# Side-chain swaps in a minibinder against a toprim domain protein

The target is a toprim domain-containing protein from Streptosporangiaceae; the sequence may represent just one domain. Its binding site combines helices, loops and a little strand, with hydrophobic side chains lying among acidic and polar ones.

Target sequence: MRGSPAEEYLTSRALTPDSIRSFQLGYVADSMPGHEPYAGRLAIPYLSPDRVTLQIRFRRIGDGDGAKYLTVPGDTPRPFNTRALELDSPIICICEGEMDAITATQAALPAIAIPGVSAWRKEWALALHQYDHVFVLADNDDKGQGKKLGETIAKHSDNVRIVLMPEGHDVNSFVQEHGSQALLEKVGINDQ

Starting 63-residue minibinder: FLKLEDVPFKAKVLHVSIKKLRSKQLSGYMVHVILSNGDLYFFYGKSLEEAKRKAEEARRRNQ

In silico complex, binder last:
């Protein structure tokens, strides 16, 4: 990871060295036979609370052609950073993207990512009932997928609040521009 | 004590944790189960024994 294009990219996205290490973010160097599609991508492992790799998503670095994310054939959508659900906290945050969940974690918010409605299962609403507040930190893009995810989750739990980012932002870009304290204020943790 | 490894769900049990719930919304216990294929389950009970019993019943149904 150190000195790689991935480390430079992650630093430019305001991810800390501690987060890179803690989330075991990696870089796929030159392709190996059978692994050509993954070369040059950021490797994002989905870790169990015991830090066992359950699956890996591969994110394009920069503005190149091709899909933004690749997975291994046979993988199914699943939540990212489920260790956050084991913390003794009155709140939980739900992000759509892994970068957003890492960014929220850096701001001291317990956060998971659910990458799209297909990664949500209504049976998990039971786990949300334990919280005083569930914050869905929703991307604000022209497709509205983050707001749709938040609305889907809110059907099954009445403690869900959708926190929509400013237009054109996700959680990561918002914090890059305005800082972590601005995220905390947007979530409303500092009640006056 | 919960033992899930004797009769697997769809895959081997990878991780089990137990959380005592202290929120105003829900008190009791939550059992978190993660399988080796990454599948995630939650089992709630007002007592730890109830939460464990639900996990055991779910394990049997996936035989």
């Amino acid at each position: 990871m150190r000195g790689s294009p991935a480390e430079e990219y992650l630093t430019s996205r305001a991810l800390t060295p501690d987060s890179i290490r803690s989330f075991q973010l990696g870089y796929v160097a030159d392709s190996m036979p059978g692994h050509e599609p993954y070369a040059g991508r950021l490797a994002i492992p989905y870790l169990s609370p015991d830090r066992v790799t359950l699956q890996i998503r591969f994110r394009r670095i920069g503005d190149g052609d091709g899909a933004k994310y690749l997975t291994v054939p046979g993988d199914t959508p699943r939540p990212f950073n489920t260790r956050a659900l084991e913390l003794d906290s009155p709140i939980i945050c739900i992000c759509e993207g892994e970068m957003d969940a890492i960014t929220a974690t850096q701001a001291a918010l317990p956060a998971i990512a659910i990458p799209g409605v297909s990664a949500w299962r209504k049976e998990w609403a039971l786990a949300l009932h334990q919280y005083d507040h569930v914050f869905v930190l929703a991307d604000n893009d022209d497709k509205g997928q983050g707001k749709k995810l938040g609305e889907t989750i809110a059907k099954h739990s009445d403690n869900v609040r959708i926190v929509l980012m400013p237009e054109g932002h996700d959680v990561n870009s918002f914090v890059q521009e305005h800082g972590s304290q601005a995220l905390l204020e947007k979530v409303g943790i500092n009640d006056q | 004590f919960l033992k899930l490894e004797d009769v697997p769900f769809k895959a081997k049990v990878l991780h089990v944790s137990i959380k005592k719930l202290r929120s105003k919304q829900l008190s009791g216990y939550m059992v978190h189960v993660i399988l080796s294929n990454g599948d995630l389950y939650f089992f709630y009970g007002k007592s730890l024994e109830e939460a464990k019993r639900k996990a055991e019943e779910a394990r049997r149904r996936n035989q």

All structures and effects here come from computational prediction, and none has been confirmed by experiment. Each mutant is compared with the reference, the best design so far. Residues mentioned with numbers up to 44 are the binder's, and all higher ones are the target's.

## Isoleucine in place of His15

His15, on the binder's first strand, rests against target Pro49 and Asp50 and hydrogen-bonds to Asp50 and Glu86. The isoleucine mutant is expected to be a weaker binder. It has no reliable modelled position on the target, perhaps because a branched hydrocarbon offers neither hydrogen bonds nor a flat ring.

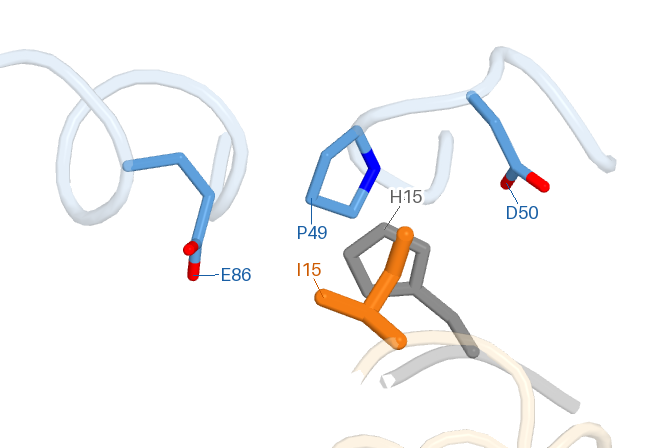
Isoleucine (orange) in place of His15 (gray), with target Pro49, Asp50 and Glu86 in blue. Here and below, any dashes link polar atoms that lie close in one sampled model; the text counts only contacts that most of the models share.

## Asparagine in place of His15, arginine in place of Ser17

His15 and its strand neighbor Ser17 both hydrogen-bond to target Glu86. Swapping the pair is expected to give a much weaker binder. Its placement is uncertain; disrupted bonding around Glu86 is plausible, but neither swap can be blamed alone.

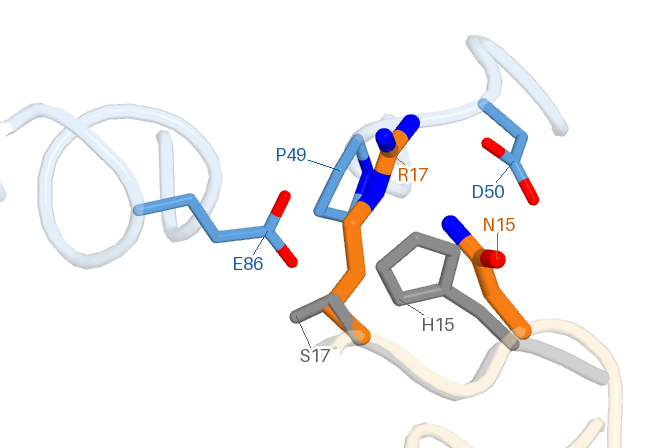
Asparagine and arginine in place of His15 and Ser17, overlaid on the reference pose with target Pro49, Asp50 and Glu86.

## Tryptophan in place of both Met30 and Ser36

Met30, on the second strand, touches target Leu126, while loop residue Ser36 makes no lasting contact. This mutant is expected to bind much more weakly. No dependable arrangement emerges, and either large ring might be hard to accommodate.

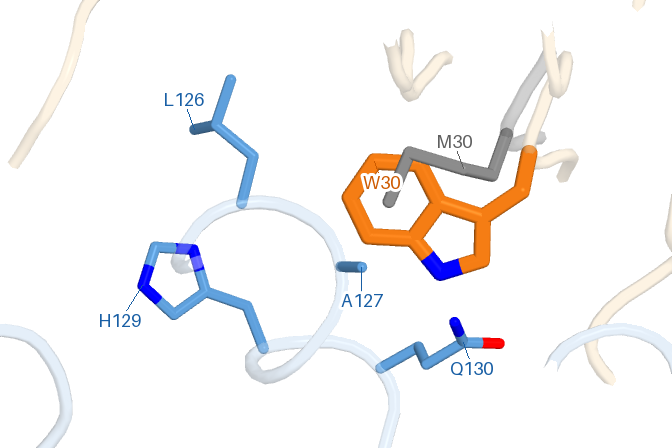
Tryptophan in place of Met30, with target Leu126, Ala127, His129 and Gln130.

## Arginine in place of Ser23

Ser23 sits in a loop and hydrogen-bonds to the backbone of target Gln130. With arginine, a much weaker binder is expected. Its contacts cannot be assigned, but a long, charged side chain may not fit so near the target backbone.

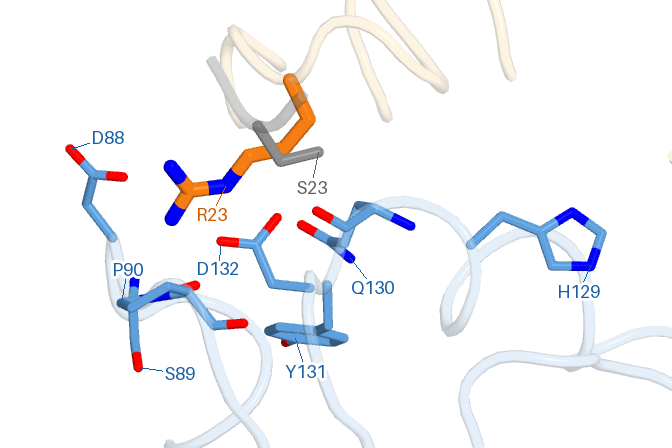
Arginine in place of Ser23, with target Asp88 to Pro90 and His129 to Asp132.

## Glutamine in place of Met30

Here Met30, which leans on target Leu126, changes alone. The mutant is expected to be a weaker binder. No trustworthy pose results; a polar amide is probably a poorer partner for leucine.

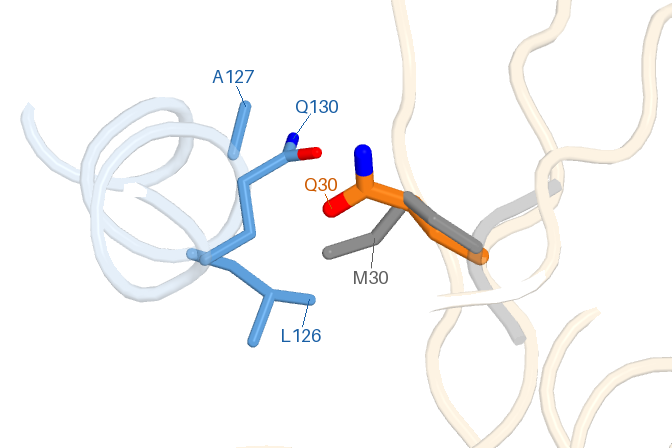
Glutamine in place of Met30, with target Leu126, Ala127 and Gln130.

## Lysine in place of His15, asparagine in place of His32

His15 bonds to target Asp50 and Glu86, and second-strand His32 lies against Leu85 and Glu86. Predicted binding is about the same, so the reference stays. The binder shifts: Lys15 touches Pro49 and forms a salt bridge with Glu86, while Asn32 hydrogen-bonds to Gln130. These gains may offset losses, including Ser17's bond to Glu86.

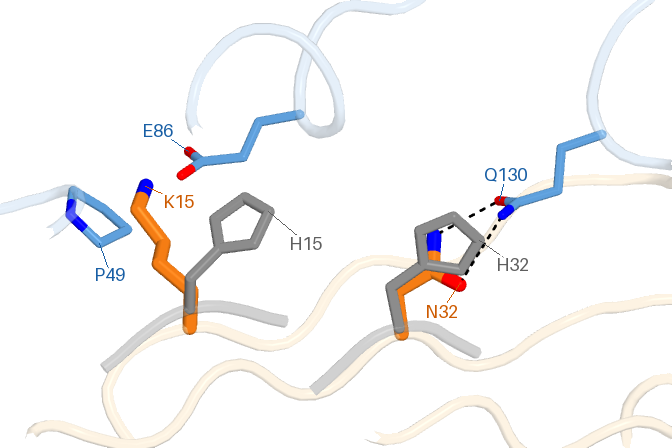
Lysine and asparagine in place of His15 and His32, with the old binder overlaid on the new pose beside target Pro49, Glu86 and Gln130.

## Phenylalanine in place of His15, asparagine in place of Leu40

His15 links the two target acids, while third-strand Leu40 touches target Trp124 and bonds to it through the backbone. A weaker binder is expected. Phe15 contacts Pro49, Asp50 and Glu86 without hydrogen bonds. Asn40 keeps the backbone bond but rests against Pro79 instead of Trp124. Either lost interaction could contribute.

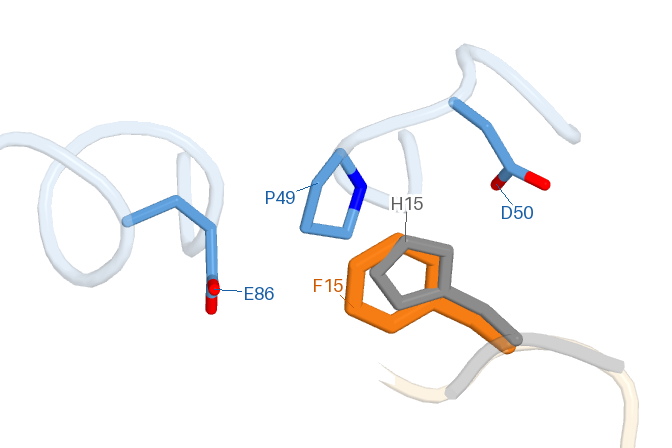
Phenylalanine in place of His15, with target Pro49, Asp50 and Glu86.

## Threonine in place of Ser23

Ser23 offers its hydroxyl to the backbone of target Gln130. The threonine mutant is expected to be a stronger binder and becomes the reference. Thr23 bonds to the His129 backbone and nestles against Gln130 and Tyr131, although binder Arg22 loses its salt bridge to Asp88. Threonine's extra methyl probably improves the fit while preserving a small hydrogen-bonding side chain.

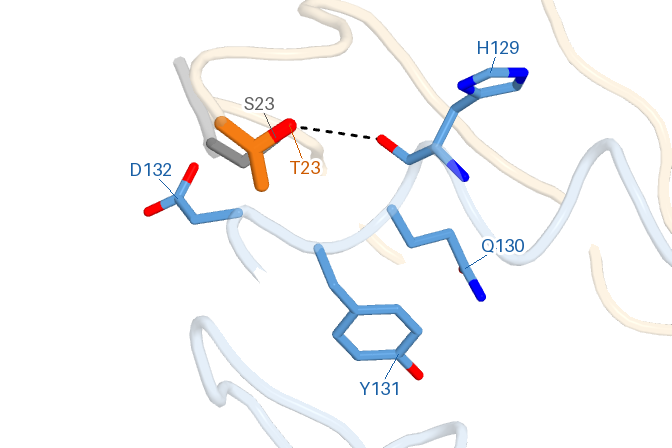
Threonine in place of Ser23, with target His129, Gln130, Tyr131 and Asp132.

## Glutamate in place of Phe42

Phe42, on the third strand, covers target Trp124 and Ala127. Glutamate is expected to make a much weaker binder. The mutant cannot be placed reliably, likely because a charge suits this hydrophobic patch poorly.

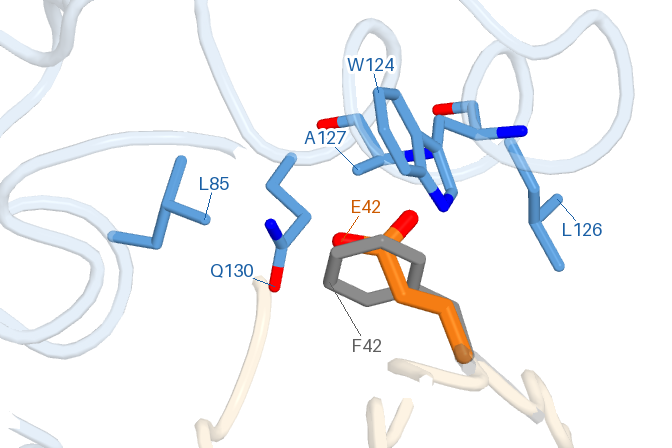
Glutamate in place of Phe42, overlaid on the reference pose with target Leu85, Trp124 and Ala127.

## Methionine in place of Thr23

Thr23 bonds to the backbone of target His129 and touches Gln130 and Tyr131. Predicted binding is much weaker with methionine. The pose is unresolved, but as with arginine, added length and a missing hydroxyl are likely causes.

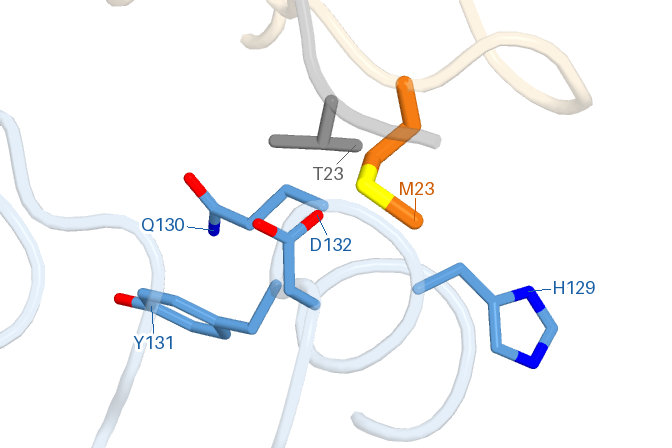
Methionine in place of Thr23, with target His129 to Asp132.

## Glutamine in place of Leu21, threonine in place of His32

Loop residue Leu21 touches target Gln130; His32 now hydrogen-bonds to it while contacting Leu85 and Glu86. The pair of swaps is expected to yield a much weaker binder. Without dependable contacts, the cause remains open.

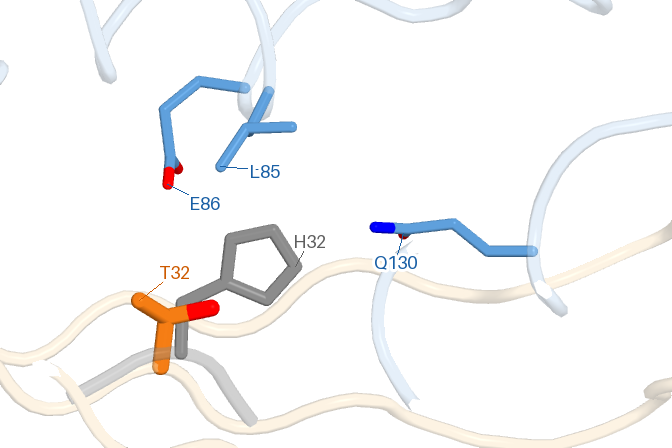
Threonine in place of His32, with target Leu85, Glu86 and Gln130.

## Asparagine in place of Lys19, valine in place of Met30

First-strand Lys19 bonds to the backbone of target Leu85 and Leu87, and Met30 touches Leu126 and Gln130. This mutant is expected to be a much stronger binder, and both swaps join Thr23 in the reference.

Asn19 bonds to the backbone of Leu85 and Leu87's neighbor Glu86, and also to Gln130. Val30 keeps methionine's partners. Arg22 regains its Asp88 salt bridge and bonds to the Ser89 backbone, while Thr23 gives up some contacts. Shorter side chains may let the binder settle better, though their separate contributions are unknown.

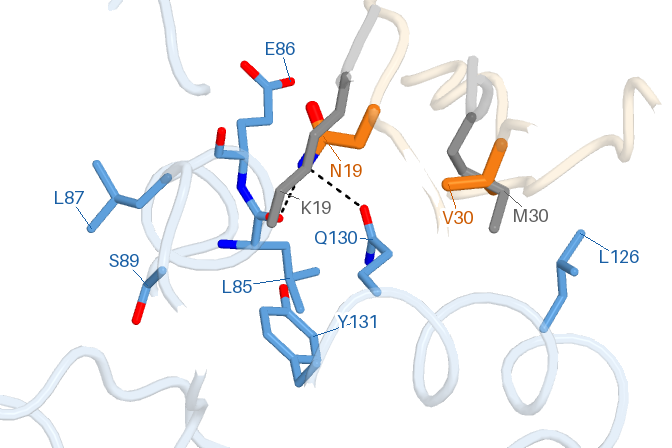
Asparagine and valine in place of Lys19 and Met30, with target Leu85, Glu86, Leu126 and Gln130.

## Tryptophan in place of His15, leucine in place of Ser36

His15 still bonds to target Asp50 and Glu86, whereas Ser36 only grazes Leu54. A much weaker binder is expected. No clear pose forms; tryptophan may be too bulky, or leucine may disturb the loop.

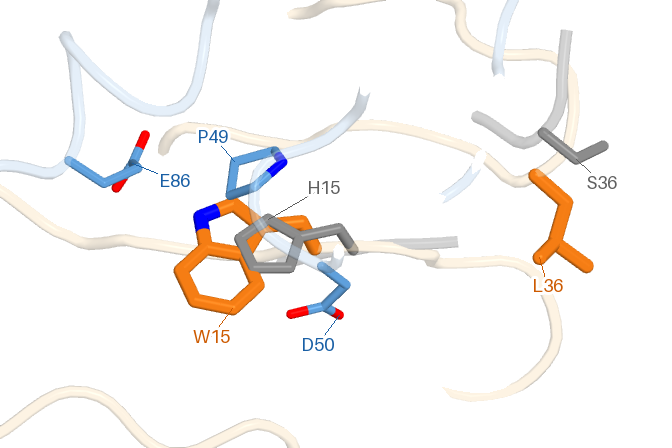
Tryptophan and leucine in place of His15 and Ser36, with target Pro49, Asp50 and Glu86.

## Tyrosine in place of Val30, arginine in place of Gly38

Val30 meets target Leu126 and Gln130, and third-strand Gly38 brushes Leu54 and Arg78. The mutant is expected to bind much more weakly. Its placement is uncertain, but both swaps add bulk, suggesting crowding.

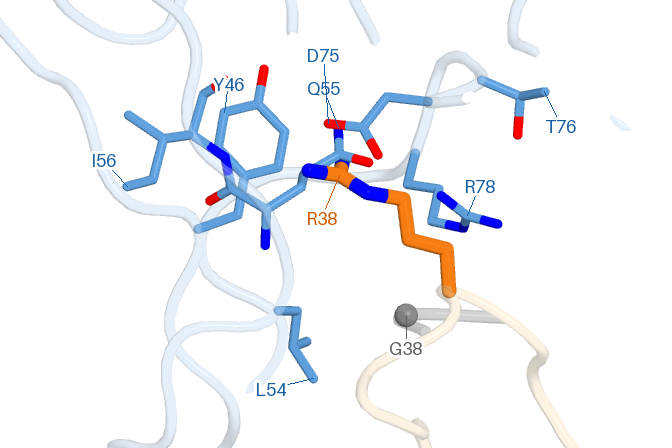
Arginine in place of Gly38, overlaid on the reference pose with target Leu54, Asp75 and Arg78.

## Alanine in place of Leu2, lysine in place of Arg22

Both positions lie in loops. Leu2 touches target Glu123; Arg22 pairs with Asp88, bonds to the backbone of Ser89, His129 and Gln130, and lies against Pro90 and Tyr131. The result is expected to be a much weaker binder. New contacts are unclear. Lysine keeps the charge but may not reproduce arginine's spread of hydrogen bonds, and trimming Leu2 could also matter.

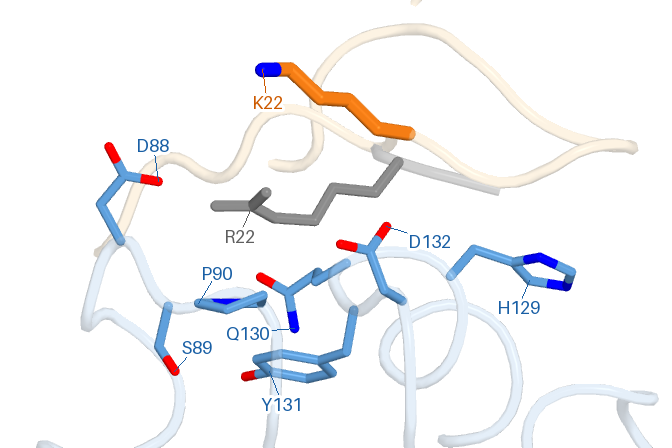
Lysine in place of Arg22, overlaid on the reference pose with target Asp88, Ser89, Pro90 and Gln130.

## Phenylalanine in place of His15, serine in place of Thr23

His15 bonds to target Asp50 and Glu86, and Thr23 now touches and bonds to His129. Expected binding is essentially unchanged, and neither swap is kept. Ser23 preserves threonine's contacts, while Phe15 rests against Pro49, Asp50 and Glu86. Asn19 loses its bonds to the target backbone, but it and His32 gain bonds to Glu86, possibly compensating for histidine's.

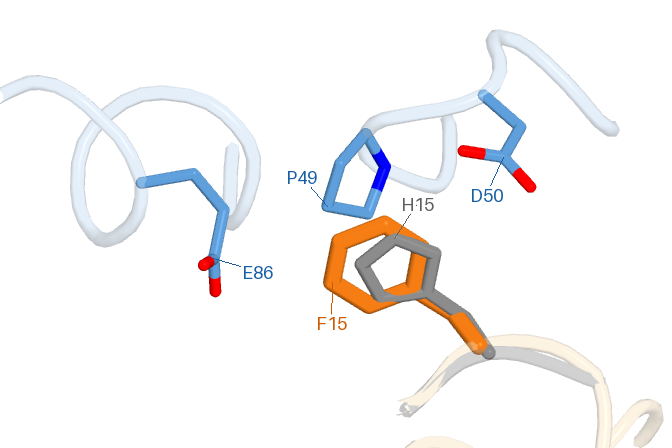
Phenylalanine in place of His15, beside target Pro49, Asp50 and Glu86.

## What this target wants from a binder

The best design carries asparagine in place of Lys19, threonine in place of Ser23 and valine in place of Met30. It is expected to be a much stronger binder than the start, with a confidently predicted interface.

Final sequence: FLKLEDVPFKAKVLHVSINKLRTKQLSGYVVHVILSNGDLYFFYGKSLEEAKRKAEEARRRNQ

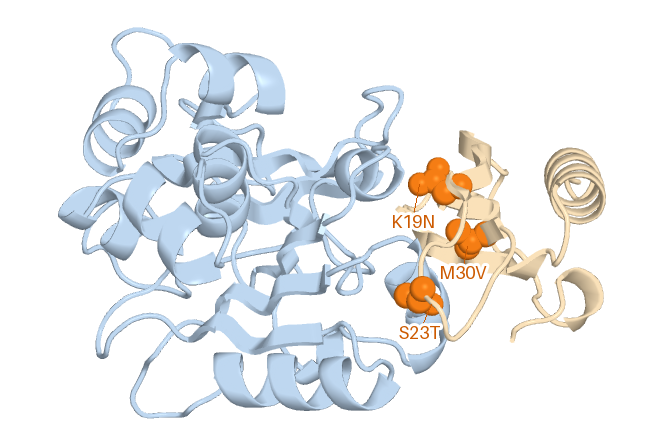
The final complex, with the target pale blue, the binder pale orange and the changed side chains as orange spheres.

The predictions favor hydrophobic side chains facing target Trp124, Leu126 and Ala127: aromatic Phe42 most clearly, alongside a modest nonpolar residue such as Val30. Around target Glu86 and Gln130, they favor hydrogen-bonding groups, supplied by His15, Ser17, Asn19 and His32. Position 15 accepts lysine or phenylalanine in certain combinations. In the binder's loop, they favor Arg22 reaching target Asp88 and a small hydroxyl-bearing residue at 23, where threonine's edge over serine may depend on context.

They disfavor long side chains at 23, glutamate at 42, glutamine at 30 and isoleucine at 15. Large rings at 30 also look risky, though that evidence comes only from paired swaps.